The target was formamidopyrimidine-DNA glycosylase, a bacterial enzyme that removes oxidized bases from DNA.

Target sequence: MPELPDITVYVERIQAMAQGQVLQGIRLANPFLLRTAEPAPGEFIGRKLEQVFRIGKRIVLGFSDEHYAVIHLMIAGRLHWRVPKPPPVRGKTTLMSMDFSNGSLVLTEASSKRRASLHLVKGRKGLEVFDRGGVDVFSCSSEEFREAITRQNRTLKRALTDPTVVDGIGNAYSDEILHRARLSPFALTGSLGVEQIEILHAACKEVLSEWIDRLRAQSGSAFPEKVTAFHPEMAVHGKYGQPCPACGSPVQRIVYAENEANYCPTCQTGGKVLADRALSRLLKNDWPKTLDELERLRSGSLGEDGALGKGPKE

Its site consisted mostly of loops. One stretch, from L28 to P41, included a hydrophobic helical pair, P31 and F32. A second, positively charged region comprised R90, G91, K92 and R114.

The starting design was a 66-residue minibinder: NELDRDYERWLARAIRRKRRLLRRYARNGGRDIKRRIDREEKEFNRRLDEFDEEEERRRRRRDDDR

Structure prediction before any mutation:
């Protein structure tokens, strides 16, 4: 799933390539992409693209007279820039082409589950529904970050990935941020002192800025074509079983709900290897803080006559 | 060609139908319209697969005939 760093580069490249240009067409190859009745797509034709910006993980194209196209890529949605001619909008993966006077912005989705969306909006008030209320880690104060992250007592992984708490962070960058901060993904927000929260906020800004710069460099002046959450330079995300770059300990993985947390036990959990995947799904809000708590739960659940649950994989 | 024209007509009808359902959903809401939209998405994807399969069959036949 594209997260804040990926979306930032998409916005910058759409600004560079299409801002100031006139929209000549919107061609849907999949009608189920469109989620709004009004304004109609035809009302956008002939308008100039005046603004491009981000709301969370959504890309907003602002046209003249407060006409907005809101794109949410979800897991498998991707954008492409095609020149000089508008491409055909045909094939299994193509959802839409927005044709500007100088090129076309094409939306594809490689998954058979069509989760990507287009919302067409008139008036800036109509954008308020996409603001989930999470803080912008770059512009918020340390106090605003602390208030947001501690409003509810949750695991750090859940708090960072909740769009009502923090804007634009998902599975990949929450792993990288928590590794940088040397904090457990399963520590509770209520257990953190002020200094640890300040370290976490700084880690958010540092990791996201570094990755924005890496992604800018990877595409150069071109439109990004290889948007992925899996990079050789990531410390823990996608690195299960590989050595932590800071200490060499094998990166661990816990699966919960539809997500996973990748972490270094030496850097983040005091050398403790956490959790059975089945137990992580069951324990959500009751997530144990230590391996001893988890082991007690596993022992109590199975009894002496039952098969023991498997520990974390190597 | 004939298959391309059939595809384009089918897609145009699918777009018009989806936009009508969106207007009804915006006015009235309701789980019935939501379920109908979901059912029509499944049918759209099935028909898209059929067009792709027919295009592949015709491409293979043309290659064989040269």
């Amino acid at each position: 799933m594209p997260e804040l760093p990926d979306i930032t580069v998409y916005v910058e490249r759409i600004q560079a390539m299409a801002q100031g240009q006139v929209l000549q067409g919107i061609r849907l190859a999949n009608p189920f992409l469109l989620r709004t009745a009004e304004p109609a797509p035809g009302e956008f034709i002939g308008r100039k693209l005046e603004q491009v910006f981000r709301i969370g993980k959504r890309i907003v194209l602002g046209f003249s007279d407060e006409h907005y196209a809101v794109i949410h890529l979800m897991i498998a949605g991707r954008l492409h820039w095609r020149v000089p001619k508008p491409p055909p909008v045909r094939g299994k993966t193509t959802l839409m082409s927005m044709d500007f006077s100088n090129g076309s912005l094409v939306l594809t989705e490689a998954s058979s589950k069509r989760r990507a969306s287009l919302h067409l909006v008139k008036g800036r008030k109509g954008l308020e529904v996409f603001d989930r209320g999470g803080v912008d880690v770059f512009s918020c104060s340390s106090e605003e970050f602390r208030e947001a992250i501690t409003r509810q007592n949750r695991t750090l992984k859940r708090a960072l990935t909740d769009p009502t708490v923090v804007d634009g962070i998902g599975n990949a960058y929450s792993d990288e941020i928590l590794h940088r901060a040397r904090l457990s993904p399963f520590a509770l927000t209520g257990s953190l002192g002020v200094e640890q929260i300040e370290i976490l906020h700084a880690a958010c800004k540092e990791v996201l800025s570094e990755w924005i710069d890496r992604l800018r460099a990877q595409s150069g002046s071109a439109f990004p074509e290889k948007v992925t959450a899996f990079h050789p330079e990531m410390a823990v995300h996608g690195k299960y079983g590989q050595p932590c770059p800071a200490c060499g300990s094998p990166v661990q993985r816990i699966v919960y709900a539809e997500n996973e947390a990748n972490y270094c036990p030496t850097c983040q959990t005091g050398g403790k290897v956490l959790a059975d995947r089945a137990l992580s799904r069951l324990l959500k809000n009751d997530w144990p803080k230590t391996l001893d708590e988890l082991e007690r739960l596993r022992s109590g659940s199975l009894g002496e006559d039952g098969a023991l649950g498997k520990g974390p994989k190597e | 060609n004939e298959l391309d024209r059939d595809y384009e007509r089918w897609l145009a009808r699918a777009i018009r139908r989806k936009r009508r359902l969106l207007r009804r959903y915006a006015r009235n809401g309701g789980r019935d319209i939501k379920r109908r939209i979901d059912r029509e998405e499944k049918e759209f994807n099935r028909r898209l697969d059929e067009f792709d399969e027919e295009e592949e069959r015709r491409r293979r036949r043309r290659d064989d005939d040269r």

Two binder helices met this site, and each variant introduced a few swaps into the running best. All structures and binding effects described here came from a prediction model, and none was measured in a laboratory.

## Variant 1: A14L and E41F

Binder A14, in helix 1, grazed target P31, while E41, in helix 2, rested against target F32. Together, A14L and E41F were expected to reduce affinity sharply. No reliable binding arrangement emerged, so there were no new contacts to interpret. Either larger side chain may have crowded the hydrophobic pair.

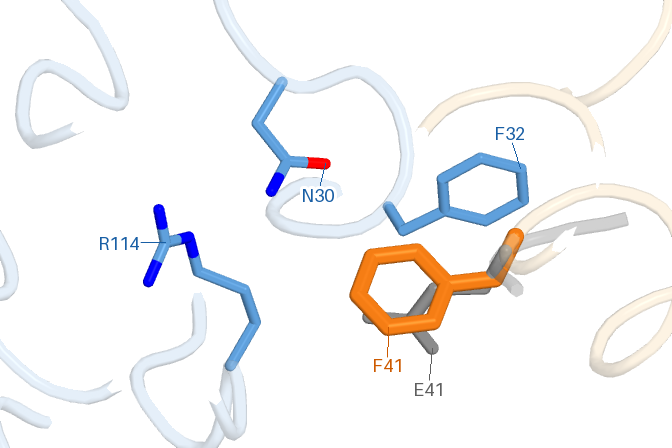
E41F is shown near target N30, F32 and R114, with the old side chain gray, the new one orange and target residues blue. The close-ups each come from a single predicted structure, whose polar contacts are dashed; some don't hold up in repeat predictions, and the text doesn't count them.

## Variant 2: E40D and E41I

E40D shortened one helix 2 glutamate and E41I made its neighbour branched and nonpolar; both originals touched target F32. The variant was predicted to bind far more weakly and could not be placed with confidence. Glutamate can offer its methylene groups to a ring while keeping its charge in water, a combination isoleucine may have failed to replace.

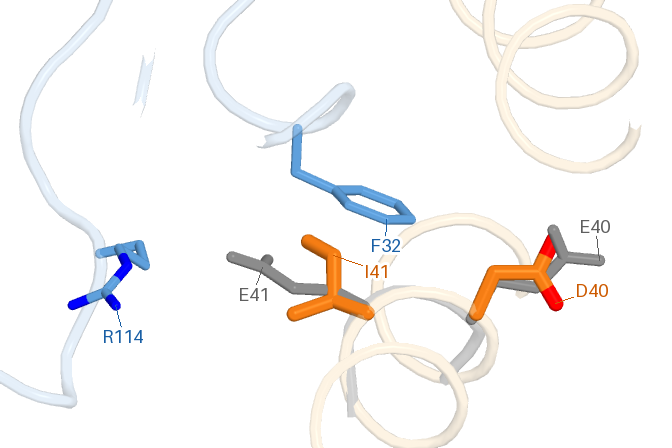
E41I and E40D are overlaid on the earlier design's pose beside target F32 and R114.

## Variant 3: E41M and N45S

E41M put a flexible, nonpolar chain where glutamate had met target F32, and N45S shortened a helix 2 residue that brushed target N30. This was expected to be a much weaker binder, and its position on the target was uncertain. Three different hydrophobic replacements had now accompanied large setbacks, suggesting that E41's charge mattered, although each came with another swap.

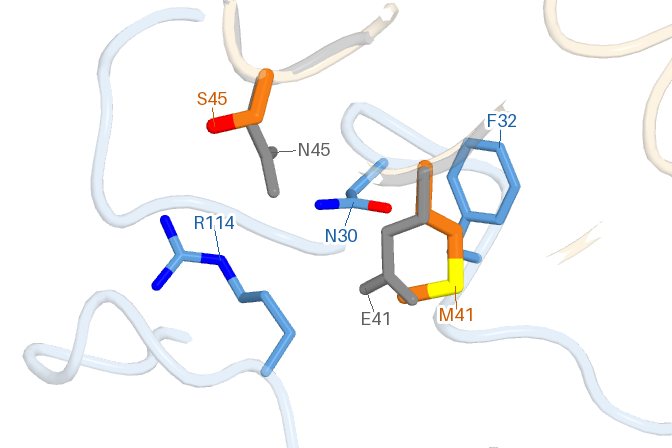
E41M and N45S are superimposed on the earlier design's pose near target N30, F32 and R114.

## Variant 4: L11F and E55M

L11F enlarged a helix 1 residue lying against target A29, while E55M removed a helix 2 charge that formed a salt bridge with target R90. Much weaker binding was predicted, with no dependable model of the complex. Methionine cannot form that salt bridge, which offers one explanation, but the added ring may also have contributed.

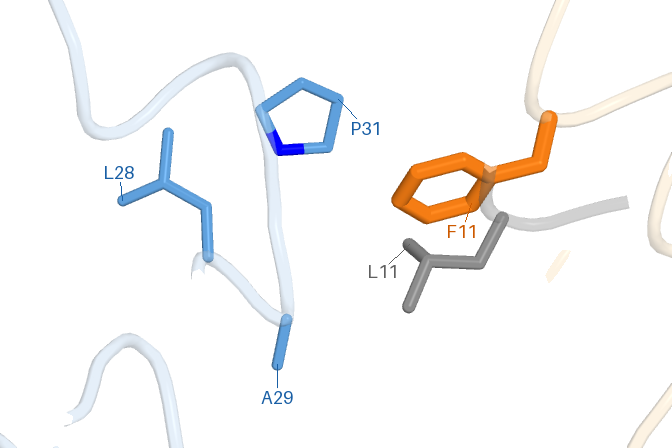
L11F appears beside target L28, A29 and P31.

## Variant 5: L11F, K18S and E55Y

L11F and E55Y revisited the contacts with target A29 and R90. They came with K18S, shortening a helix 1 lysine that lay against target P31 and F32 and hydrogen-bonded to the backbone of P31 and L34. The trio was expected to reduce affinity.

Binder F11 touched target A29 and P31, and S18 stayed against P31 and F32 but made neither hydrogen bond. Y55 hardly reached target R90. Elsewhere, binder N45 gained a hydrogen bond to target N30, and L22 lost target L34. The lost polar bonds plausibly outweighed the gains.

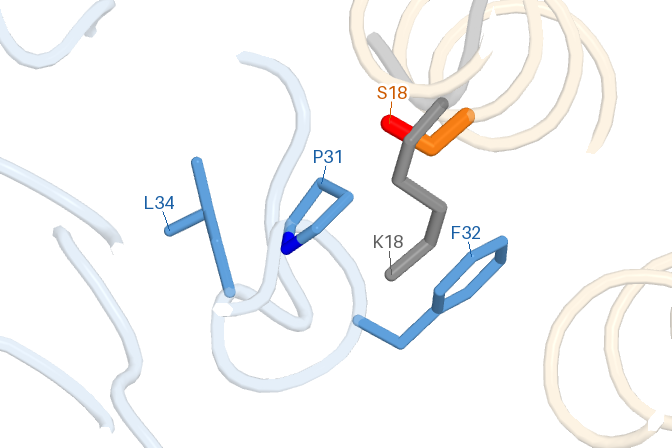
K18S is shown with target P31, F32 and L34.

## Variant 6: I15M and L22Y

In helix 1, I15 contacted target L28 and P31, and L22 contacted target L34, R35 and A37. With I15M and L22Y, the design was predicted to bind much more weakly.

M15 kept the same partners, and binder N45 gained a hydrogen bond to target N30. Y22, however, touched target F32 and R35, giving up L34 and A37. A long, flat tyrosine may have fitted this loop less well than leucine.

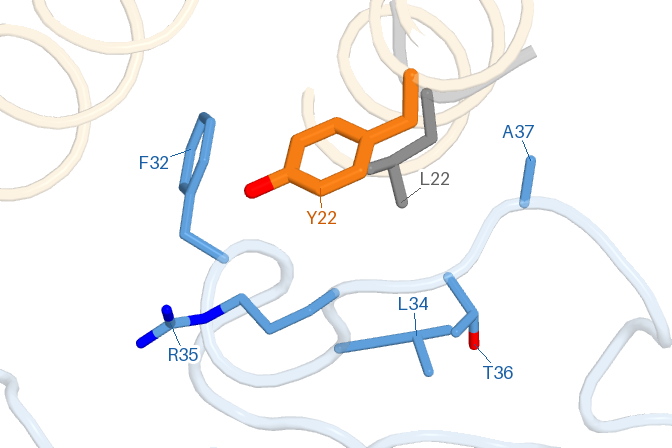
L22Y is drawn with target F32 and the loop from L34 to A37.

## Variant 7: E40D and L48H

E40D again shortened a side chain touching target F32, this time alongside L48H, at a helix 2 position with no consistent target contact. The pair was expected to enhance affinity, and the variant became the running best, carrying both swaps forward.

D40 still met target F32, and H48 lightly touched target G91. On the other helix, binder R19 gained contacts with target A40 and P41, and L22 with target T36, so the binder may have settled differently. Neither swap could be credited alone, but the result cast more suspicion on E41I in variant 2.

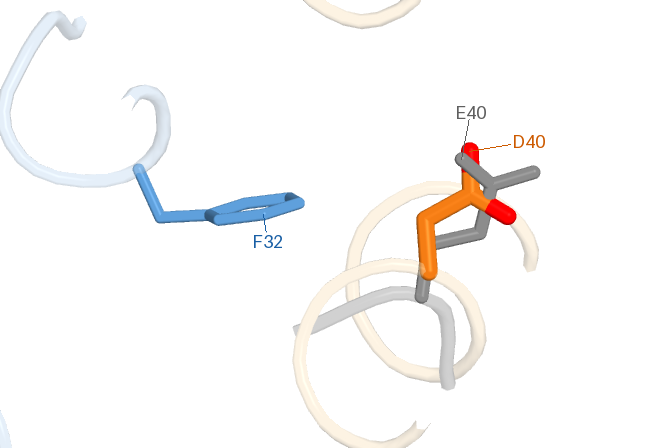
E40D is shown next to target F32.

## Variant 8: E41K and F44I

E41K reversed a charge beside target F32, and F44I removed a helix 2 ring that lay across target N30, P31 and F32. Compared with the new running best, this was expected to be a far weaker binder. No trustworthy pose was found. Isoleucine probably covered less of the patch, and lysine may have been unwelcome near target R114.

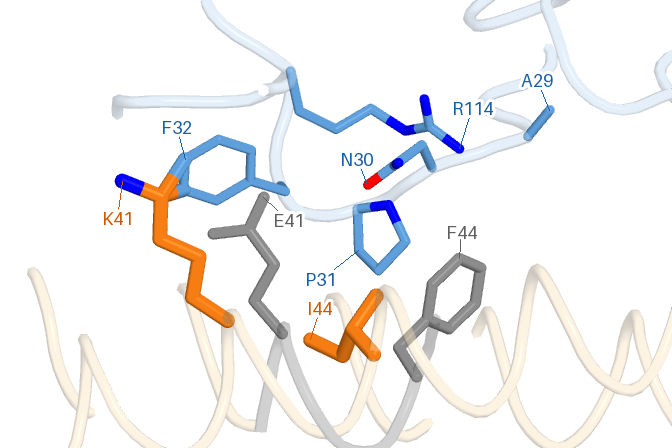
F44I and E41K appear with target A29 through F32 and R114.

## Variant 9: L11F and L22M

Two helix 1 leucines changed: L11F at the contact with target A29, and L22M at the contact with target L34 through A37. The swaps were expected to reduce affinity greatly, and the binder's placement was unresolved. Since F11 had been compatible with a defined pose in variant 5, losing leucine's branched shape at position 22 may have contributed.

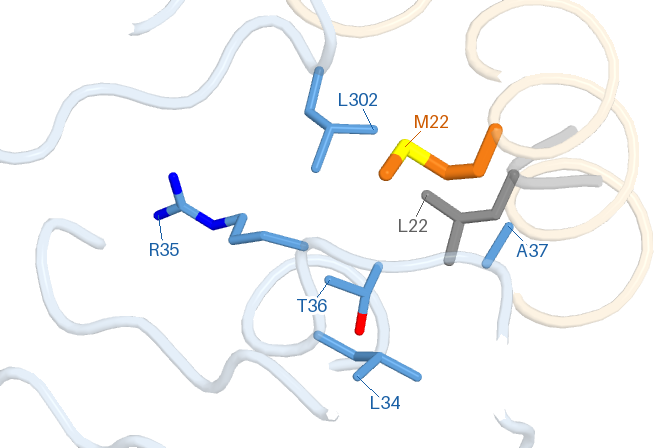
L22M is shown among target L34, R35, T36, A37 and L302.

## Variant 10: A14F and D52E

Binder A14 only skimmed target P31, as D52 in helix 2 did target K92. Enlarging both, through A14F and D52E, gave a variant predicted to bind far more weakly, without a reliable pose. As in variant 1, position 14 may have lacked room for bulk. A light contact does not necessarily mean there is space to fill.

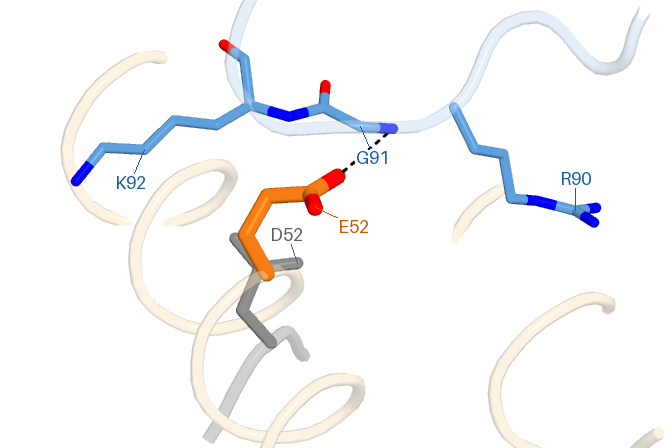
D52E is drawn beside target R90, G91 and K92.

## Variant 11: D4P and H48Y

D4P replaced an aspartate early in helix 1 that formed a salt bridge with target R90. H48Y enlarged the histidine grazing target G91. A large drop in affinity was expected.

Y48 hydrogen-bonded to the backbone of target G91 and leaned on K92, but P4 scarcely reached R90. Binder K18 lost its hydrogen bond to target P31 and approached the like charge of target R35, amid other gains and losses along helix 1. The missing salt bridge and this rearrangement probably cost more than tyrosine supplied.

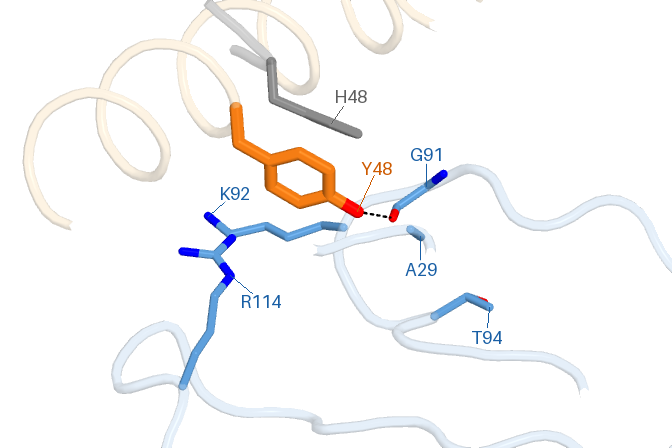
H48Y appears with nearby target residues, including G91, K92 and R114.

## Variant 12: E8I and F44K

E8I altered a helix 1 position without a lasting target contact, while F44K replaced the ring covering target N30, P31 and F32. The variant was predicted to bind much more weakly, and no convincing complex formed in the model. Together with variant 8, this suggested that the patch favored a broad aromatic face at binder position 44.

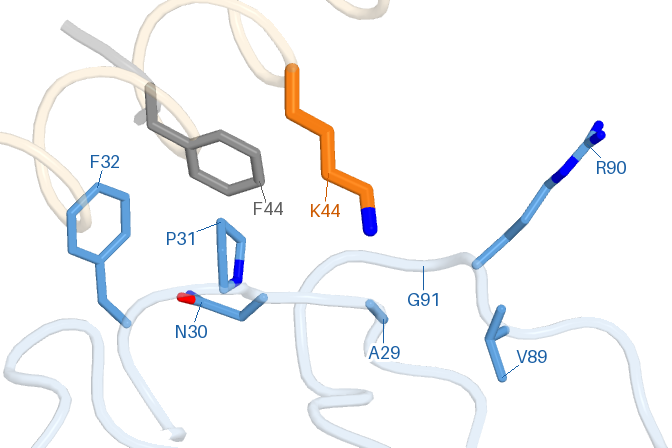
F44K is laid onto the earlier design's pose near target A29 through F32 and V89 through G91.

## Variant 13: D4E, I15V and R17N

In helix 1, D4E lengthened the acid paired with target R90, I15V trimmed a side chain touching target P31, and R17N changed one with no regular target partner. The result was expected to be a much weaker binder.

V15 touched target L28 and P31, and N17 remained unengaged. E4 kept its charge but lost the salt bridge. Binder R19 gained a salt bridge with target E38, while K18 lost its hydrogen bond to target P31. As with proline, replacing D4 may have disturbed a geometry that charge alone could not preserve.

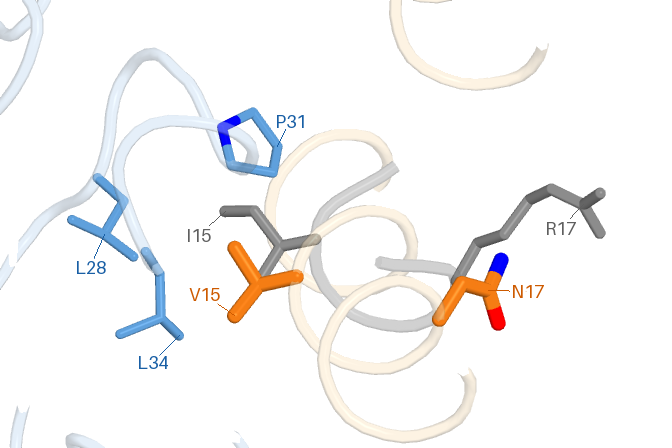
I15V and R17N are shown with target L28, P31 and L34.

## Variant 14: K18M, L22Y and F44K

K18M removed the amine bonded to the backbone of target P31 and L34. L22Y changed the contact with target L34 through A37, and F44K the contact with target N30 through F32. These swaps were expected to reduce affinity severely, leaving the pose undetermined. L22Y and F44K had each featured in earlier setbacks, so little could be inferred about methionine.

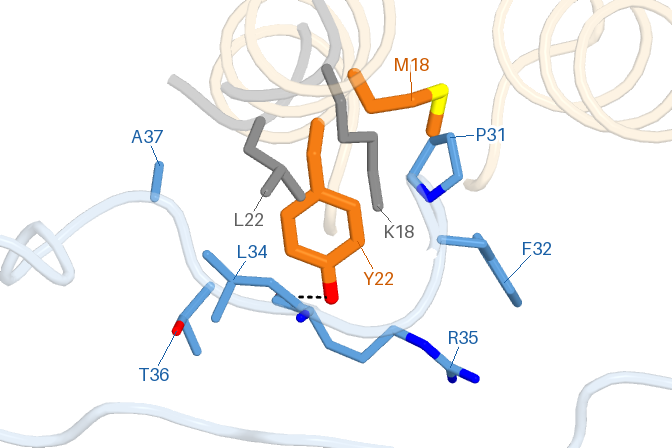
L22Y and K18M appear alongside target P31, F32 and L34 through A37.

## Variant 15: I15Y, K18Y and D52M

I15Y replaced the isoleucine on target P31, and K18Y the lysine that touched target P31 and F32 and bonded to the backbone of P31 and L34. D52M replaced the aspartate brushing target K92. This variant was predicted to bind more tightly and became the running best.

Y15 lay against target L28 and P31. Y18 covered target P31 and F32, keeping the hydrogen bond to L34 but not P31. M52 stretched along target R90, G91 and K92. Binder R19 and N45 gained hydrogen bonds to target A37 and N30, respectively, and L11 shifted from target A29 to P31, though R19 lost target P41 and L22 lost target L34.

Aromatic rings often sit well on proline, and methionine can lie along the carbon stems of arginine and lysine. Either effect may have helped, but the swaps were not tested separately.

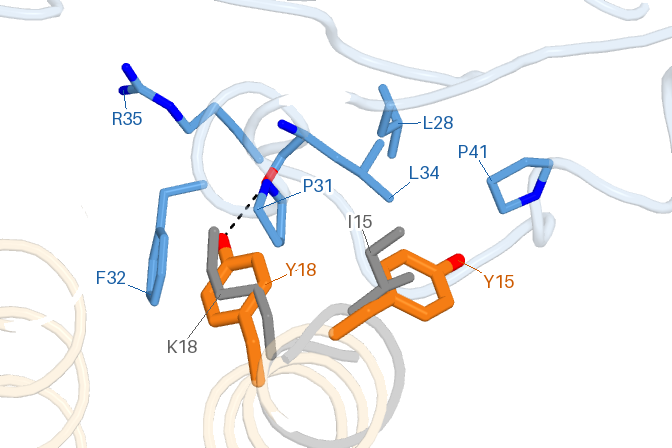
K18Y and I15Y are drawn with target residues including L28, P31, F32 and L34.

The best design overall was variant 15, which carried I15Y, K18Y, E40D, L48H and D52M. It had a confidently modelled interface and was expected to be a stronger binder than the start.

Final sequence: NELDRDYERWLARAYRRYRRLLRRYARNGGRDIKRRIDRDEKEFNRRHDEFMEEEERRRRRRDDDR

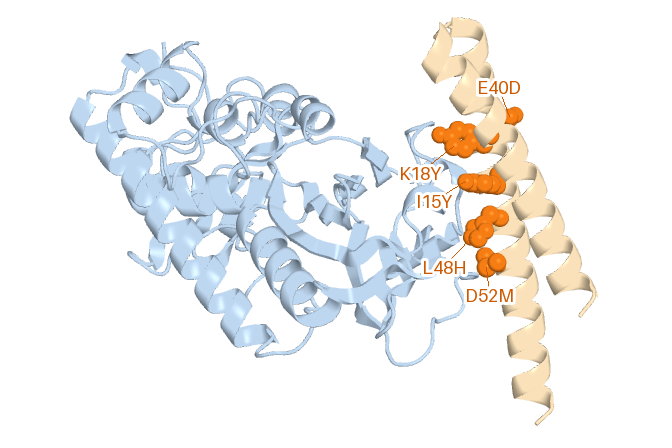
The whole final complex shows the target in pale blue, the binder in pale orange and side chains that differ from the start as orange spheres.

For this target, the predictions favored aromatic cover over P31 and F32, supplied by binder Y15, Y18 and F44, with Y18 also bonding to the target backbone. Binder L11 and I37 added aliphatic contacts, and D40 and E41 provided an acidic rim. Along the target loop from R35 to E38, the favored design used leucine at binder position 22 and arginines at 19 and 23.

At the target's basic region, the predictions favored acids combined with nonpolar contact. Binder D4 and E55 paired with target R90, and D49 with target R114. Binder Y7, F51 and M52 lay against target R90, while H48 bonded to the backbone of target G91.

The predictions argued against bulk at binder position 14, phenylalanine at 11, and replacing D4, L22, E41, F44 or E55, although each warning rested on swaps made in combination.